Client: The target is a cell wall hydrolase from Rhodospirillales.

Target sequence: MSTPILATAADLDIMARTLWAEARGEGIPGMMAVAHVICERRRRRRWYGKSVPGFDDHTIAAVCRKEWQFSCWNAGDPNLPKLLAVDLSDRHFRRAMLVACAVVNGEAGYGDITQGSDHYYAMNTPIPKWARGRQHVVAIGRHLFFNDIP

Starting minibinder: DDDDDDDEDIELDKSLFEVLMNMLAFQLKRIKESGGNKKLVKDGLEFIAKYAVAIIKIRKKLKIDDDDLERIIERYGIKIKEAIAVLKKFSQ

Here is the predicted structure of the unmutated complex.
Amino acid sequence: MSTPILATAADLDIMARTLWAEARGEGIPGMMAVAHVICERRRRRRWYGKSVPGFDDHTIAAVCRKEWQFSCWNAGDPNLPKLLAVDLSDRHFRRAMLVACAVVNGEAGYGDITQGSDHYYAMNTPIPKWARGRQHVVAIGRHLFFNDIP
Amino acid sequence: DDDDDDDEDIELDKSLFEVLMNMLAFQLKRIKESGGNKKLVKDGLEFIAKYAVAIIKIRKKLKIDDDDLERIIERYGIKIKEAIAVLKKFSQ
């Protein structure tokens, strides 16, 4: 089922930092869900990982660093200095690295629990325009996941 | 309690070590099969540089010996001696 994705060390590091920032309080299932959205966006290509300065098109790193998609990377975000400083002495970052590697490598037990979703939002934030009138396919942790967004 | 957290950390670190070594073995296999493709060699060396300290620390903490290590990377058909030879041949 899961075919390994070719990923560099930079891809894995940036992905793990994204998972840490987006889901560090939600455990492995929350991190897996976000990881699979990243991978689905890479697979679909579209605008998700295109024209990102400093990164080859349609890489995992490009998807994570696409402007405005994962706010933890925005200048001025209070999590940005933290995510740049975190390392593997942090158990949540070890968990994020494990999930990033296991999802990318297609390891058993780290499959797509989001039913092919490429969109999500956090329940504690205002409903985005793209989600209005649409039904999420699954809720995992504090996130609602969607797979039929045009 | 605290004892449960220690067991979870051991299992986490064991799983992390295994996927890091599997990814390294995969990269080395691709380098070998490509005849030392320059990009693949560069990517593999960067992976080692980035994670070598973590790999060493976890191996020491979990007391993973050479037999265990060989079992972990056997998934990709590369023995430890072959891995070293690939790195020597293509990192010169």

Consultant: Every structure and binding outcome here is a computed prediction, not a measurement.

Client: In round one, does the binder with Q27→N outperform the parent, our starting design?

Consultant: No, they are predicted to bind alike, so the parent stays. Q27 only grazes target A7, and the shorter asparagine holds no steady contact, so there seems little to lose.

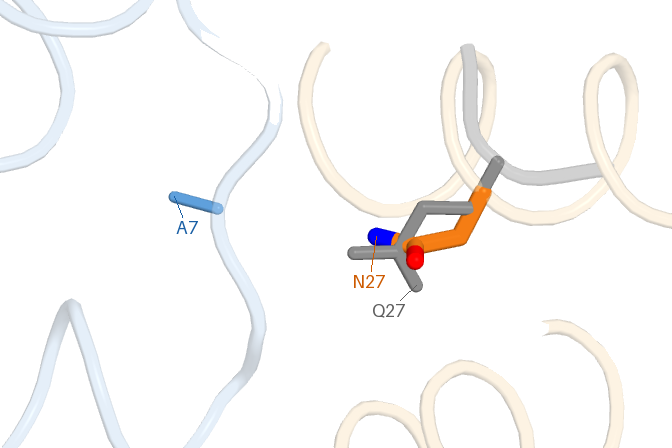
Q27→N beside target A7, with the old side chain gray, the new one orange and target residues blue. The close-ups each come from a single predicted structure, whose polar contacts are dashed; a bond that most other predictions lack is treated as absent in the text.

Client: Is the effect of V19→A on affinity positive, negative or null?

Consultant: Positive in the prediction, and this becomes the parent. Valine rests against target L98 and C101, whereas alanine just brushes those two and E107. Binder M23 now reaches target V104, and binder Q27 hydrogen-bonds to the backbone of target A7, though binder E8 loses its salt bridge to target R91. The smaller side chain may let the first helix settle more snugly.

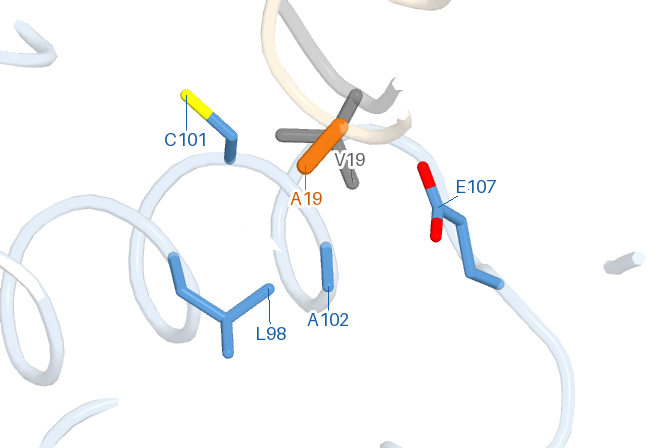
V19→A with target L98, C101, A102 and E107.

Client: Would the design bind better or worse after A54→S?

Consultant: Neither, predicted binding is similar, and A54 stays. On the second helix, both residues merely skim target L88, so the added hydroxyl apparently offers little.

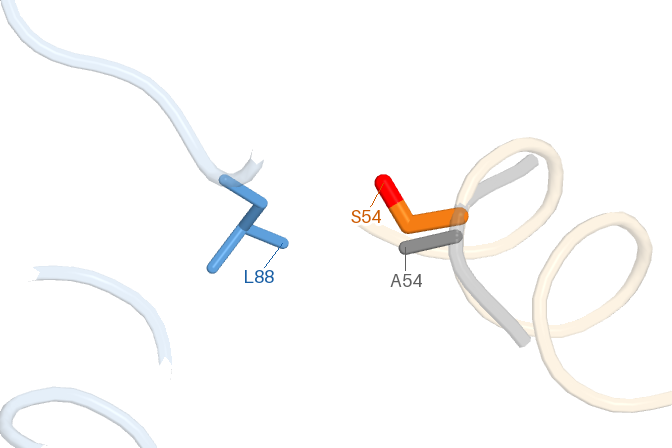
A54→S beside target L88.

Client: Does the D3→E variant outperform the parent?

Consultant: No, it is expected to bind comparably and is set aside. Neither acidic residue, near the binder's N-terminus, stays in contact with the target.

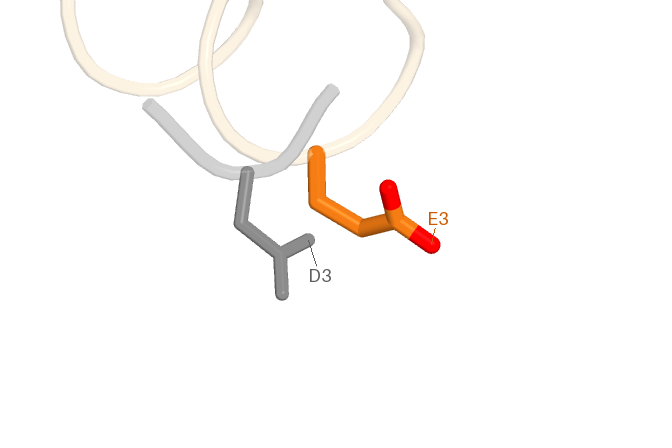
D3→E, with no target residue close enough to draw.

Client: What effect does L12→F have on affinity?

Consultant: A strongly negative predicted effect, so leucine stays. Binder L12, on the first helix, lies against target R94 and R95, whose long side chains offer nonpolar surface. Phenylalanine instead meets target I28, R95 and L98, while binder F26 loses target P4. The larger ring may shift the helix out of its preferred position.

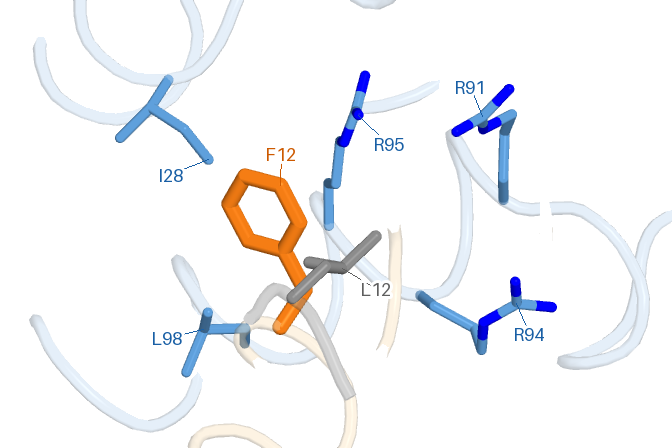
L12→F among target I28, R91, R94, R95 and L98.

Client: Would binding be better or worse after L16→F, D43→A and K50→Y together?

Consultant: Far worse, as modelled, and all are dropped. F16 keeps leucine's contacts with target R94, M97 and L98 and adds L88. On the second helix, A43 gives up target T8. K50 touches target A9 and forms a salt bridge with target D13, whereas tyrosine offers only a hydrogen bond to the latter. Binder D13 gains packing against target R94, but binder D9 loses its salt bridge there. Crowding or lost charge pairing could be responsible, but no single edit can be blamed.

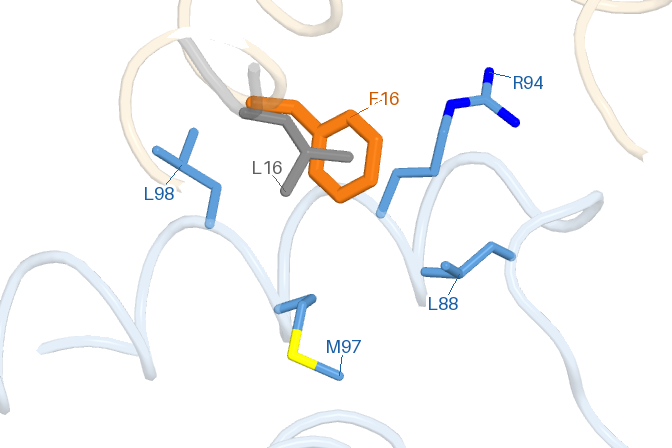
L16→F with target L88, R94, M97 and L98.

Client: Does S15→N bind better than the parent?

Consultant: No, the predictions are alike, so serine remains. Both small polar residues sit against target L98 from the first helix.

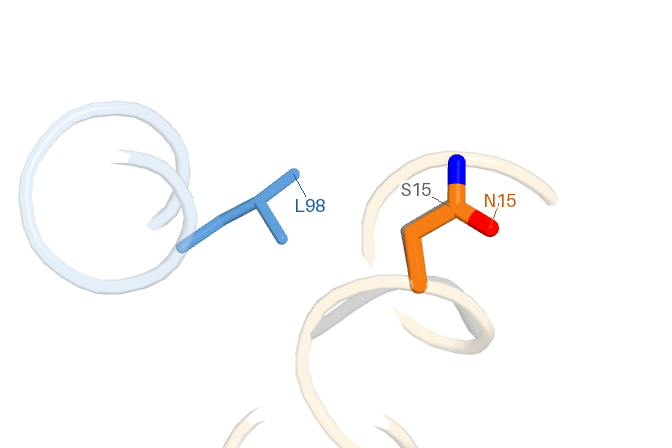
S15→N beside target L98.

Client: Is N22→I positive, negative or null for affinity?

Consultant: Positive, by prediction, making this the new parent. On the first helix, asparagine's hydrogen bond to target E107 gives way to isoleucine packing against target N105 and E107. Target N105 also gains a backbone hydrogen bond from binder A19 and contact with binder F26, while binder Y76 reaches target M1. Close packing seems to suit this patch better than the original polar link.

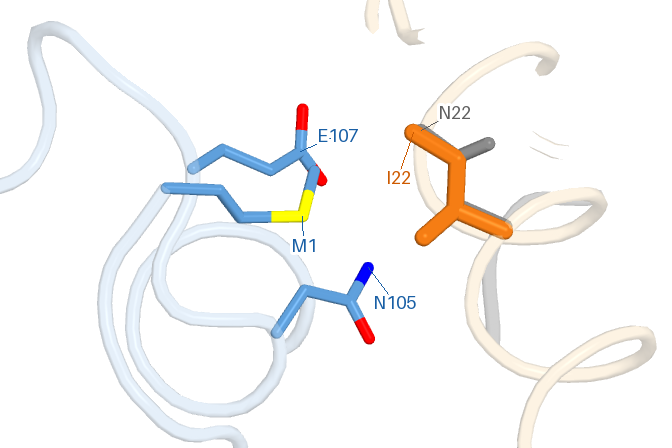
N22→I with target M1, N105 and E107.

Client: Would the minibinder bind better or worse after S15→D?

Consultant: Neither, computed binding is similar, and the parent stands. Aspartate leans on target L98 as serine does, suggesting a negative charge is tolerated here.

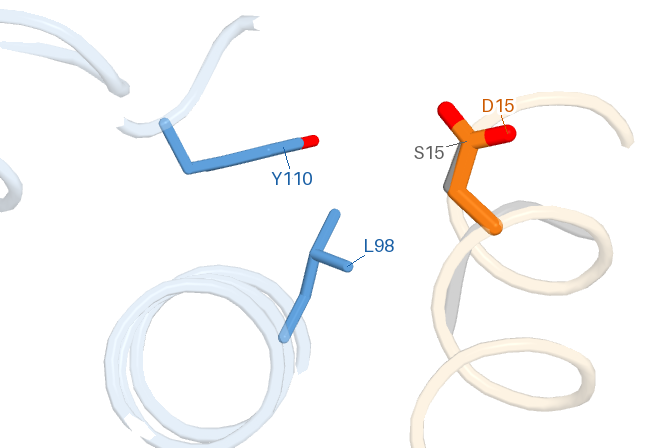
S15→D with target L98 and Y110.

Client: Does the I22→V variant outperform the parent?

Consultant: No, they are modelled as binding alike, so I22 stays. Valine keeps target N105 but loses E107, while binder L20 picks up target C101. A smaller branched residue appears sufficient.

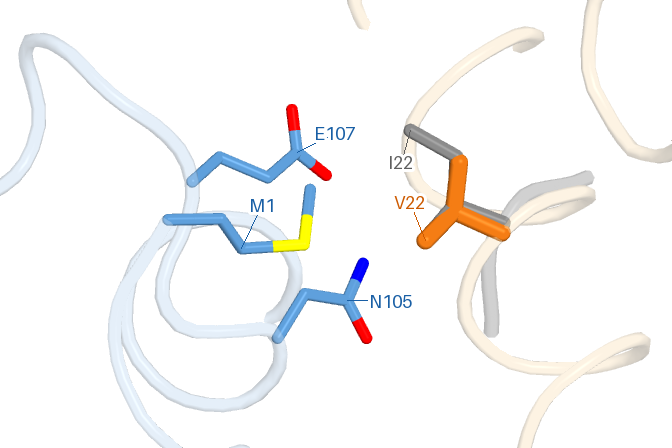
I22→V with target M1, N105 and E107.

Client: Is the effect of L12→K positive, negative or null?

Consultant: Strongly negative for predicted affinity, and the edit is discarded. Leucine nestles against target R94, R95 and L98, but the lysine variant cannot be placed reliably, so its contacts are unknown. Putting a positive charge beside those arginines probably causes repulsion and sacrifices nonpolar packing.

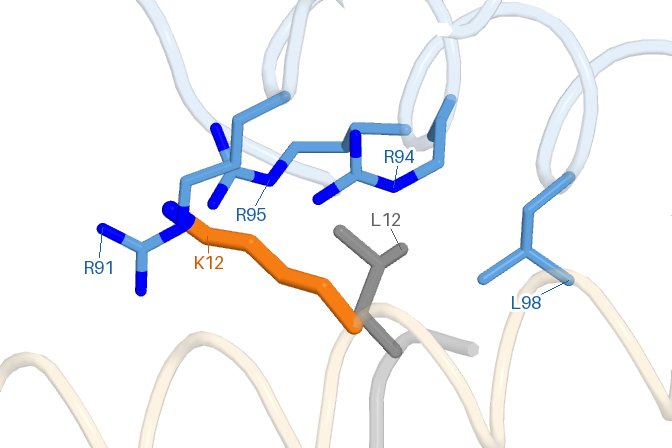
L12→K laid onto the parent's pose, with target R91, R94, R95 and L98.

Client: Would the design bind better or worse after I22→T?

Consultant: Neither, it is expected to be similar, and isoleucine is retained. As with valine, contact with target N105 survives, target E107 is lost and binder L20 meets target C101. Since threonine is polar, the branched shape all three share may matter more than hydrophobicity.

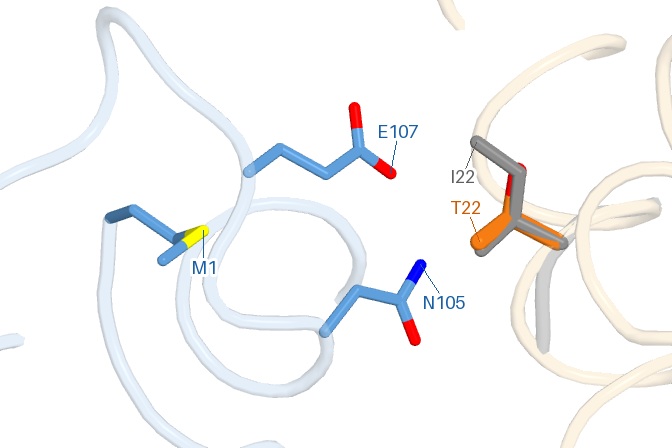
I22→T with target M1, N105 and E107.

Client: Does a variant combining E8→K, L16→Y and A19→R outperform the parent?

Consultant: No, its predicted binding is far worse, so none is kept. In the parent, E8 pairs with target R91, L16 sits against target R94, M97 and L98, and A19 makes its backbone hydrogen bond to target N105. The variant has no dependable placement. Charge reversal and added bulk along the first helix are plausible causes, but this round cannot separate them.

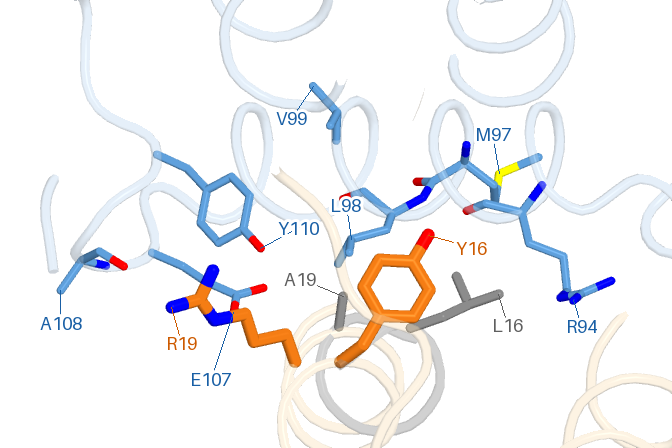
L16→Y and A19→R laid onto the parent's pose, with target residues including R94, M97, L98 and E107.

Client: What is the combined effect of D3→E, L69→I and E70→R on affinity?

Consultant: Positive, as computed, and all three enter the parent. Neither position 3 nor the third-helix positions 69 and 70 steadily touch the target, before or after. Binder E8 gains a salt bridge with target R95, and binder M23 loses target C101, but the contacts do not clearly explain the gain. D3→E alone is neutral in an earlier parent, and credit here belongs to the set.

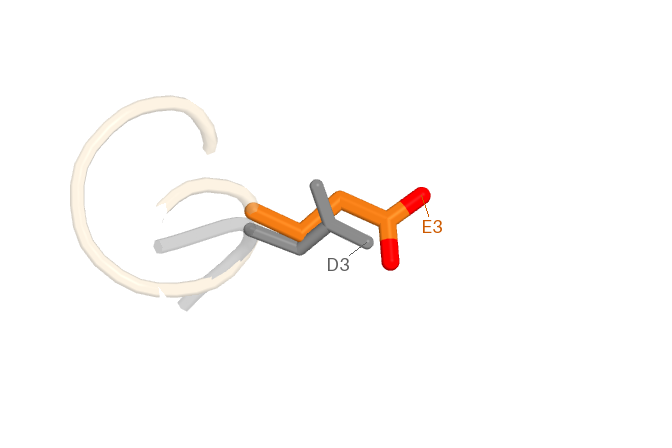
D3→E, with no target residue near enough to show.

Client: Would binding be better or worse with S15→K, I58→V and I84→L?

Consultant: Neither, the prediction is about the same, so the parent stays. Lysine keeps serine's contact with target L98, while positions 58 and 84, on the second and fourth helices, make no lasting target contact either way. Binder E8 loses its bridge to target R95 without evident net cost.

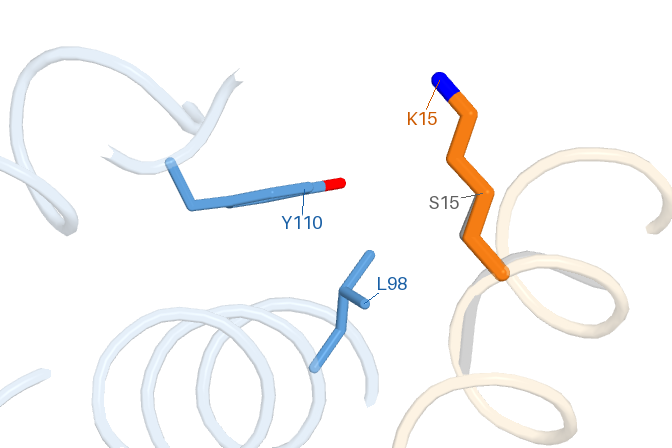
S15→K with target L98 and Y110.

Client: Does the D67→K variant outperform the parent?

Consultant: No, they are predicted to bind alike, and D67 remains. Neither residue engages the target from the third helix, which probably makes the charge reversal harmless.

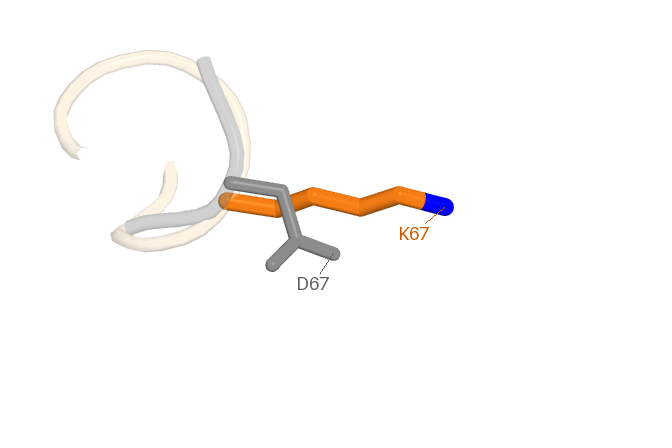
D67→K, with no target residue within drawing range.

Client: Which design is best overall?

Consultant: The one carrying D3→E, V19→A, N22→I, L69→I and E70→R. It is predicted to bind far better than the start, with a confidently modelled interface.

Its sequence: DDEDDDDEDIELDKSLFEALMIMLAFQLKRIKESGGNKKLVKDGLEFIAKYAVAIIKIRKKLKIDDDDIRRIIERYGIKIKEAIAVLKKFSQ

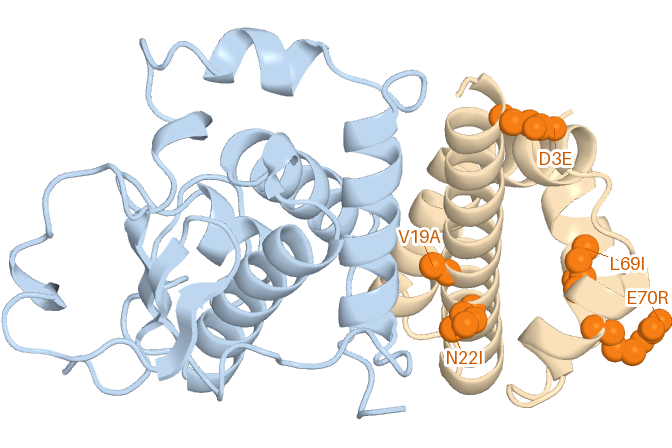
The final complex, with the target pale blue, the binder pale orange and side chains that differ from the start as orange spheres.

Client: What does this target want from a binder?

Consultant: The predictions favor a helix combining acidic residues with moderately sized nonpolar ones. Binder E8, D9 and D13 pair with the target's R91, R94 and R95 cluster, while leucines at 12 and 16 cover target R94, R95, M97 and L98. Farther along, they favor a small alanine at 19 and a branched isoleucine, valine or threonine at 22, against target N105.

Binder M23, F26, Q27 and R30 extend the interface to the target's N-terminal stretch. From the second helix, D43, F47, K50 and Y51 cover target T8, A9, L12, D13 and M97. Binder position 15 accepts neutral polar residues or either charge.

The predictions argue against phenylalanine or lysine at binder position 12. Aromatics at 16, arginine at 19 and removing the original charges at 8, 43 or 50 also warrant caution, though that evidence comes only from combined edits.